The target is translation initiation factor IF-1 from the Parcubacteria group.

Target sequence: MSLRQNVRKEGTVREILPGPMFRVRLDEGQEVLAHLAGKLRVHFIKILTGDRVILELPDDKSHRGRIVYRK

Starting binder: MTKEEKLKIIYKELFDYLLEEYEKTVPKSERNAFSGMSFVYNDGMTGFLLKKVRELFPDKNIKSMKDVLKIGFDVDDPILDFLDEVERRYEQ

Backbone model:
């Protein structure tokens, strides 16, 4: 049951940060910080700089979210 | 107790566990969203979570995080809330 995540956006991974956290430039131009969603983490999905990803964010203004898909 | 009520209990206990153990473990000068995520990734959150899920779903054969996800628990919600709380308490 998700209490917060309802908006999906696409972007490009710009930087891998400690955590790991991922700095993602959304196609809309804004940057967000994201962690790898638990579903992808349990399948050991690796995310690299330059990857195209889909994020889920709490709303359009959020600066933090989760990566739910690697294209 | 309903499945939804059980999932809400697990959510709250995981959030509380993360915050309490993070503050016990990570020095105040190092506290930020990045160390918060590192704590989640490297700490024993999985063990705590599996124990809680087994307690509330004793009739399920919960062996791994994949099983937790299958019962419908969204592990990322309490992680996001935890990271937001770390930011609120410790970042300028």

All structures and binding effects here are computed, and confirming them would take experiments.

## Step 1: Y11F+S38T+D76S

The binder's Tyr11 touches target Leu3, Ser38 hydrogen-bonds to target Gly19, and Asp76 hydrogen-bonds to target His35 and Gly38 while salt-bridging Arg66. What does Y11F+S38T+D76S do?

Result: Predicted affinity is lower, and no reliable pose emerges. Losing Asp76's charge may contribute.

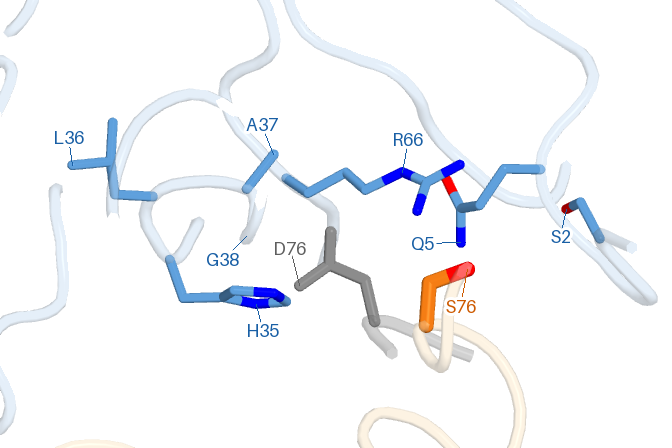
D76S overlaid on the earlier pose near target His35, Gly38 and Arg66, with the old side chain gray, the new orange and target residues blue. Only one of the repeated predictions is pictured each time, with dashes for its possible hydrogen bonds; some don't hold up in repeat predictions, and the text doesn't count them.

## Step 2: F73L+D76L+L80F

The binder's Phe73 grazes target Met1, while in helix 5, Asp76 pairs with target Arg66 and Leu80 rests against target His35, Arg64 and Gly65. How does F73L+D76L+L80F fare?

Result: It ranks far lower and cannot be placed confidently. Hydrophobic replacements may suit this basic patch poorly.

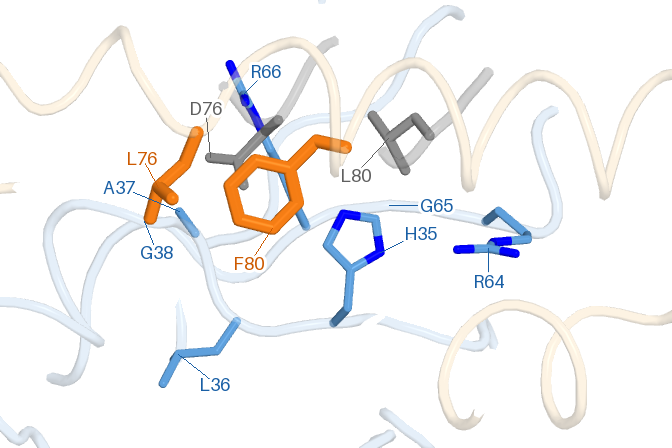
L80F+D76L near target His35, Arg64 and Arg66.

## Step 3: M37F

Met37, in binder helix 2, lies against target Gly19, Met21 and His35. What happens with the aromatic substitution M37F?

Result: It is predicted to be deleterious, leaving the pose uncertain. A rigid ring probably fits less well than flexible methionine.

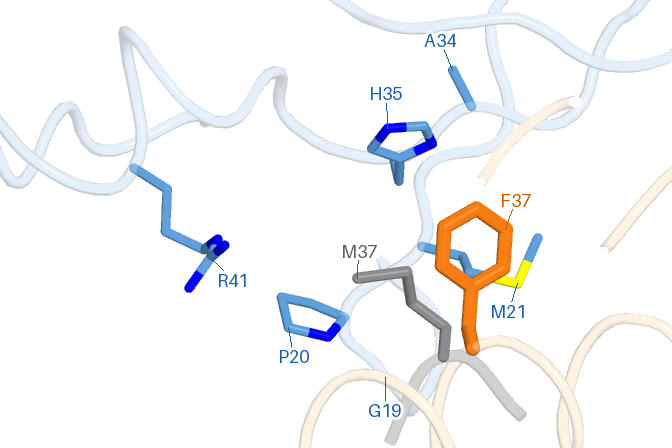
M37F near target Gly19, Met21 and His35.

## Step 4: D77N+I79A+L80W

The binder's Asp77 hydrogen-bonds to target Ser2 and Leu3, and Ile79 brushes target His35, which Leu80 also contacts. Where does D77N+I79A+L80W rank?

Result: Lower, without a dependable pose. Lost charge or tryptophan's bulk could be responsible.

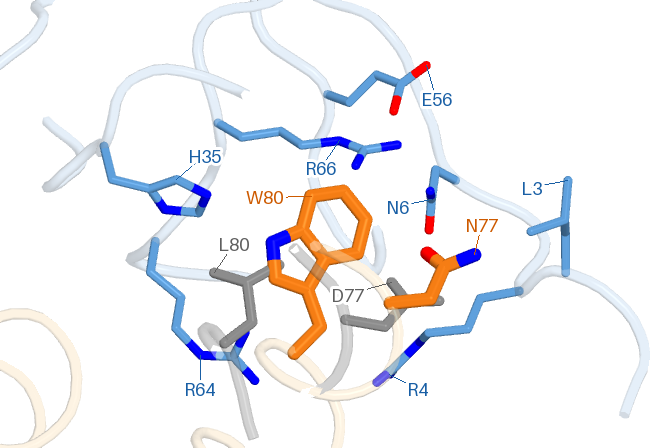
L80W+D77N near target Leu3, His35 and Arg64.

## Step 5: K8Q+L69R+E87L

The binder's Lys8 touches target Met1, Leu69 meets target Lys39 and Val42, and Glu87 bonds with target His63 and Arg64. What follows from K8Q+L69R+E87L?

Result: Predicted affinity is much lower, with the pose unresolved. Adding arginine and removing an acid plausibly disfavors this positively charged surface.

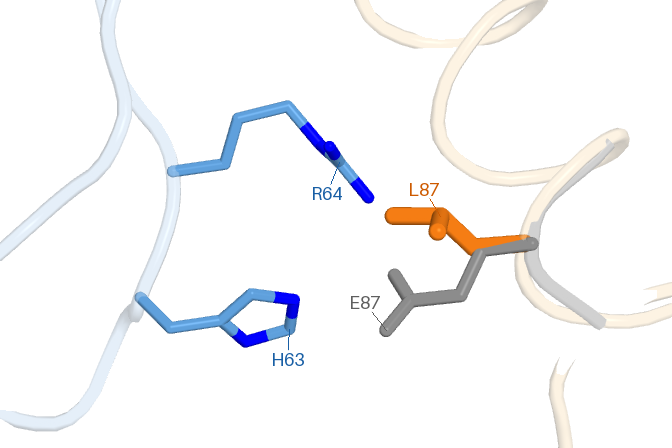
E87L overlaid on the earlier pose beside target His63 and Arg64.

## Step 6: Y11M+K70D+L80D

The binder's Tyr11 contacts target Leu3, Lys70 has no lasting partner, and Leu80 sits against target His35, Arg64 and Gly65. What about Y11M+K70D+L80D?

Result: It ranks far higher and replaces the starting design as the baseline. Asp80 salt-bridges target Arg66, while Met11 and Asp70 make no stable contact, and packing around helix 2 rearranges. Charge pairing is a likely reason, though no substitution is isolated.

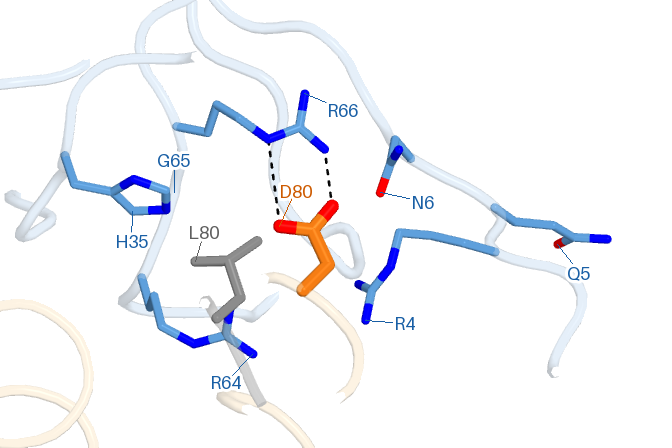
L80D near target His35, Arg64 and Arg66.

## Step 7: L7M+D80Q+D84A

The binder's Leu7 has no regular target contact, while Asp80 and Asp84 salt-bridge target Arg66 and Arg64, respectively. How does L7M+D80Q+D84A compare?

Result: It is predicted to be strongly deleterious, and no convincing pose appears. Neutral side chains cannot keep those salt bridges, which probably matters.

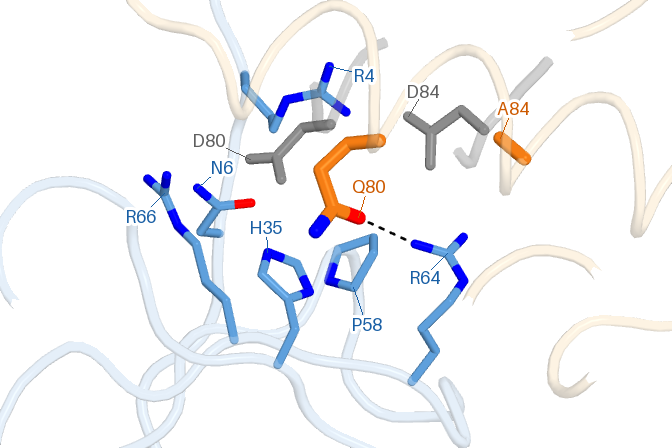
D80Q+D84A near target Arg64 and Arg66.

## Step 8: Y22V

Tyr22, in binder helix 1, makes no sustained contact with the target. What does shrinking it with Y22V do?

Result: Predicted affinity is much higher, and Y22V joins the baseline. Val22 also lacks a target partner, but contacts shift elsewhere: binder Phe34, Met37 and Lys66 gain target Leu17, Gly19 and Val42, respectively, while Asp76 loses its salt bridge. The effect may be indirect, through the binder's own packing; the contacts do not settle it.

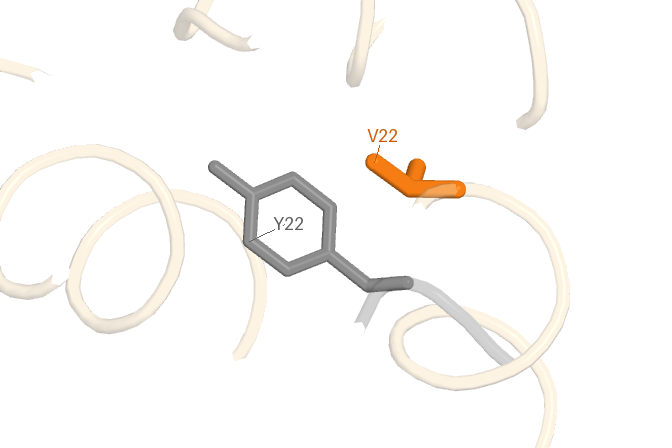
Y22V, with no target residue close enough to draw.

## Step 9: M11Y+F34M+P78V

The binder's Phe34 lies against target Leu17, Met21 and Leu33, while Met11 and Pro78 have no persistent target contacts. What comes of M11Y+F34M+P78V?

Result: The combination is predicted to be beneficial and becomes the baseline. Met34 meets target Leu17, Pro18 and Met21, and binder Ile79 settles against target His35. Tyr11 and Val78 find no steady partners. Methionine may conform better to the hydrophobic patch, or removing proline may stabilize helix 5.

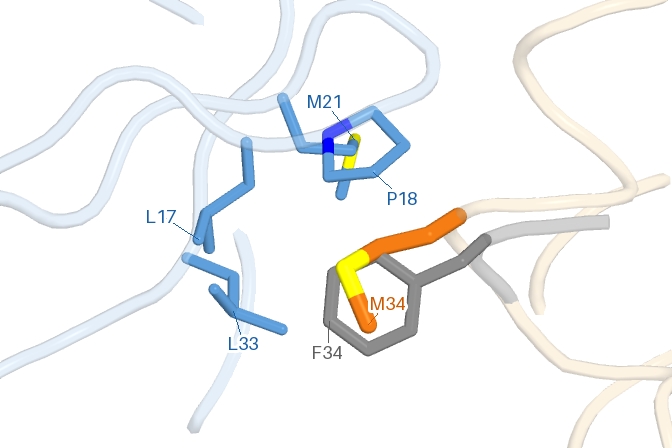
F34M near target Leu17, Pro18, Met21 and Leu33.

## Step 10: A33E+K66M+L83H

The binder's Ala33 skims target Met21 and Arg64, Lys66 contacts target Val42, and Leu83 leans on target Arg64. How does A33E+K66M+L83H rank?

Result: Far lower. Met66 and His83 keep those partners and Glu33 grazes target Arg64, but binder Met34 loses target Leu17, Pro18 and Met21. That lost packing may explain the drop.

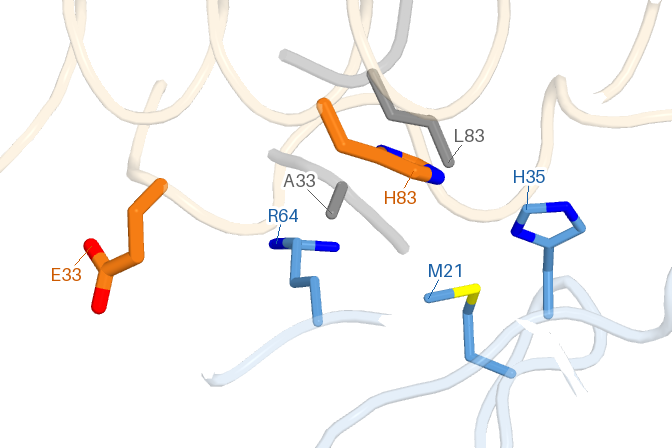
L83H+A33E near target Met21, His35 and Arg64.

## Step 11: M34R+M37V+S38D

The binder's Met34 and Met37 cover the patch around target Met21, and Ser38 lightly touches target Gly19. What is the effect of M34R+M37V+S38D?

Result: Predicted affinity is far lower. Arg34 and Asp38 make only glancing contacts, and Val37 retains just target Met21. Charged or shorter side chains probably cover this nonpolar surface poorly.

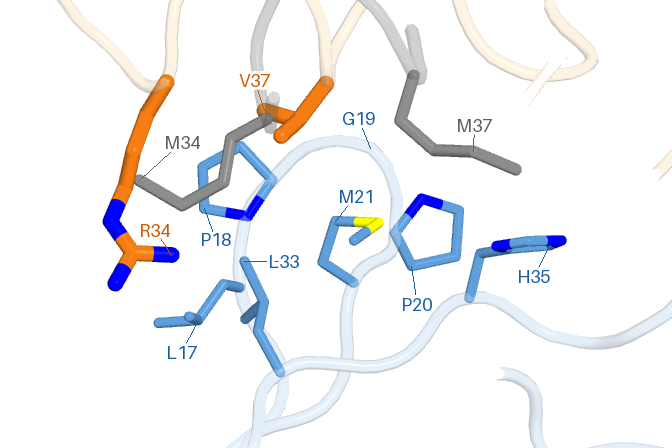
M37V+M34R near target Leu17, Gly19 and Met21.

## Step 12: A33K

The binder's small Ala33 sits just within reach of target Met21 and Arg64. What happens with A33K alone?

Result: It is predicted to be strongly deleterious. The pose shifts, Lys33 finds no stable partner, and binder Met34 trades its patch for target Leu33. Since the Glu33 variant also loses that patch, size may matter more here than the sign of the charge.

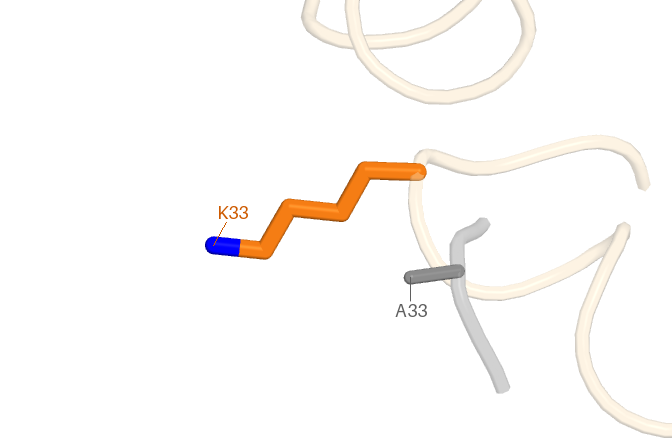
A33K, with the old binder overlaid on the new pose and no target residue close enough to draw.

## Step 13: D76Q

The binder's Asp76 nestles against target Ala37 and Arg66 and hydrogen-bonds to the backbone of target Gly38. How does D76Q fare?

Result: It ranks much lower. Gln76 keeps the packing but loses the hydrogen bond, and binder Asp77 loses its salt bridge. A short carboxylate seems to suit this site, consistent with the serine and leucine variants.

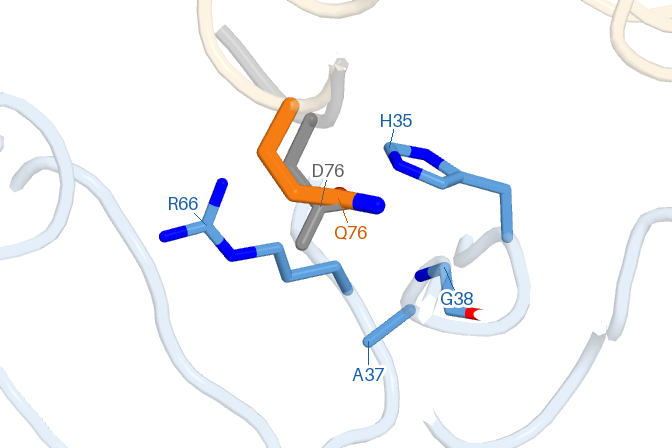
D76Q near target Ala37, Gly38 and Arg66.

## Step 14: D77Q

Next door, the binder's Asp77 salt-bridges target Arg66. What does the same exchange, D77Q, do here?

Result: It is predicted to be about neutral and is not kept. Gln77 only brushes target Ser2 and Arg66. The bridge may be dispensable, or new contacts may compensate: binder Tyr41 hydrogen-bonds to target Leu36, and Leu83 reaches target His35.

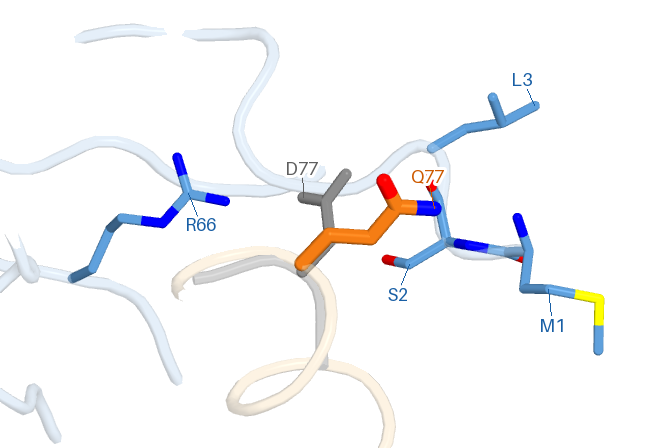
D77Q near target Ser2 and Arg66.

## Step 15: D81E+L83E+D84E

The binder's Asp81 hydrogen-bonds to target Ser2, while Leu83 lies along target Arg64 and Asp84 salt-bridges it. Where does D81E+L83E+D84E land?

Result: Predicted affinity is much lower, with no trustworthy pose. Extra negative charge is apparently insufficient; side-chain length and leucine's packing may count too.

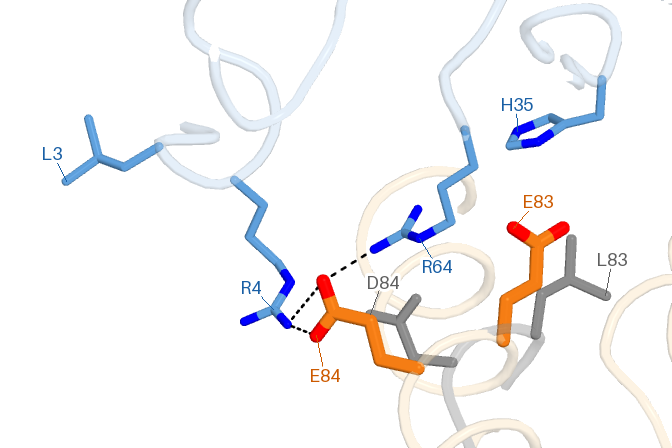
D84E+L83E near target Arg4, His35 and Arg64.

## Step 16: I79L+D81E+E87Q

The binder's Ile79 contacts target His35, Asp81 bonds to target Ser2, and Glu87 engages target His63 and Arg64. What follows from I79L+D81E+E87Q?

Result: The design ranks far lower. Leu79 loses its contact, Glu81 merely grazes target Arg4, and Gln87 holds only a hydrogen bond to target Arg64. These losses may add up, however conservative each substitution looks.

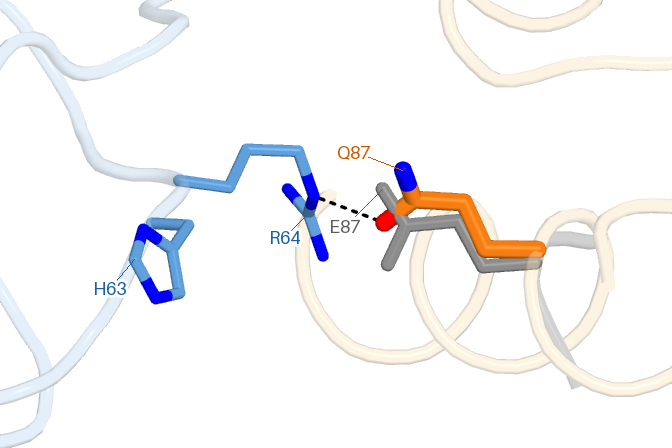
E87Q beside target His63 and Arg64.

## Step 17: M37L+V75L+D76W

The binder's Met37 touches target Gly19, Met21 and His35, and Val75 skims target Gly38, to which Asp76 hydrogen-bonds. What about M37L+V75L+D76W?

Result: It is predicted to be highly deleterious, with the binder's placement uncertain. Bulky tryptophan probably cannot replace aspartate's backbone bond, though the other substitutions may contribute.

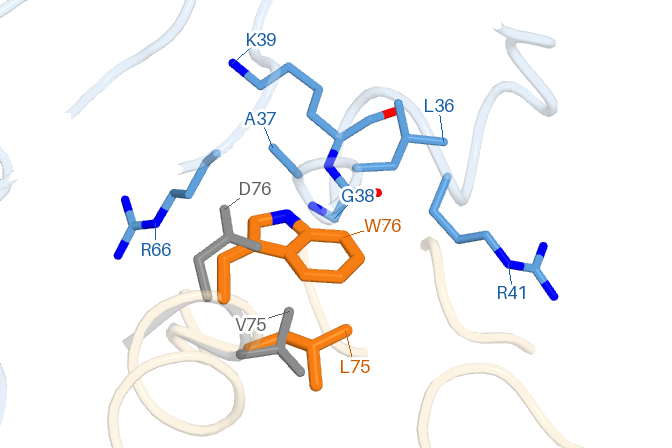
D76W+V75L overlaid on the earlier pose near target Ala37, Gly38 and Arg66.

## What the predictions favor

The best design is the baseline from step 9. It ranks far higher than the start and carries Y22V+F34M+K70D+P78V+L80D, with Tyr11 restored.

Final binder: MTKEEKLKIIYKELFDYLLEEVEKTVPKSERNAMSGMSFVYNDGMTGFLLKKVRELFPDKNIKSMKDVLDIGFDVDDVIDDFLDEVERRYEQ

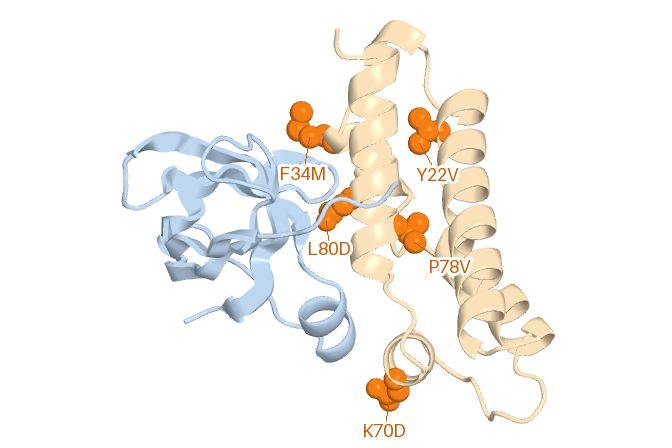
The final complex, with the target pale blue, the binder pale orange and side chains that differ from the start as orange spheres.

The predictions favor precisely placed acids along binder helix 5: Asp76 at the backbone of target Gly38, Asp80 at target Arg66 and His35, and Asp84 and Glu87 at target Arg64. Of these, only Asp76 is tested alone; neighboring Asp77 tolerates glutamine.

They also favor flexible hydrophobic side chains, Met34 and Met37, around target Met21. Binder Leu69, Ile79 and Leu83 add nonpolar packing against target Val42, His35 and Arg64, respectively. Away from the interface, valine is preferred to tyrosine at binder position 22.

In the binder, the predictions argue against long, charged residues at 33, a phenyl ring at 37 and replacing Asp76. Less certainly, since these come in combinations, they disfavor putting charges on the hydrophobic patch and neutralizing or lengthening the acids that face target Arg64.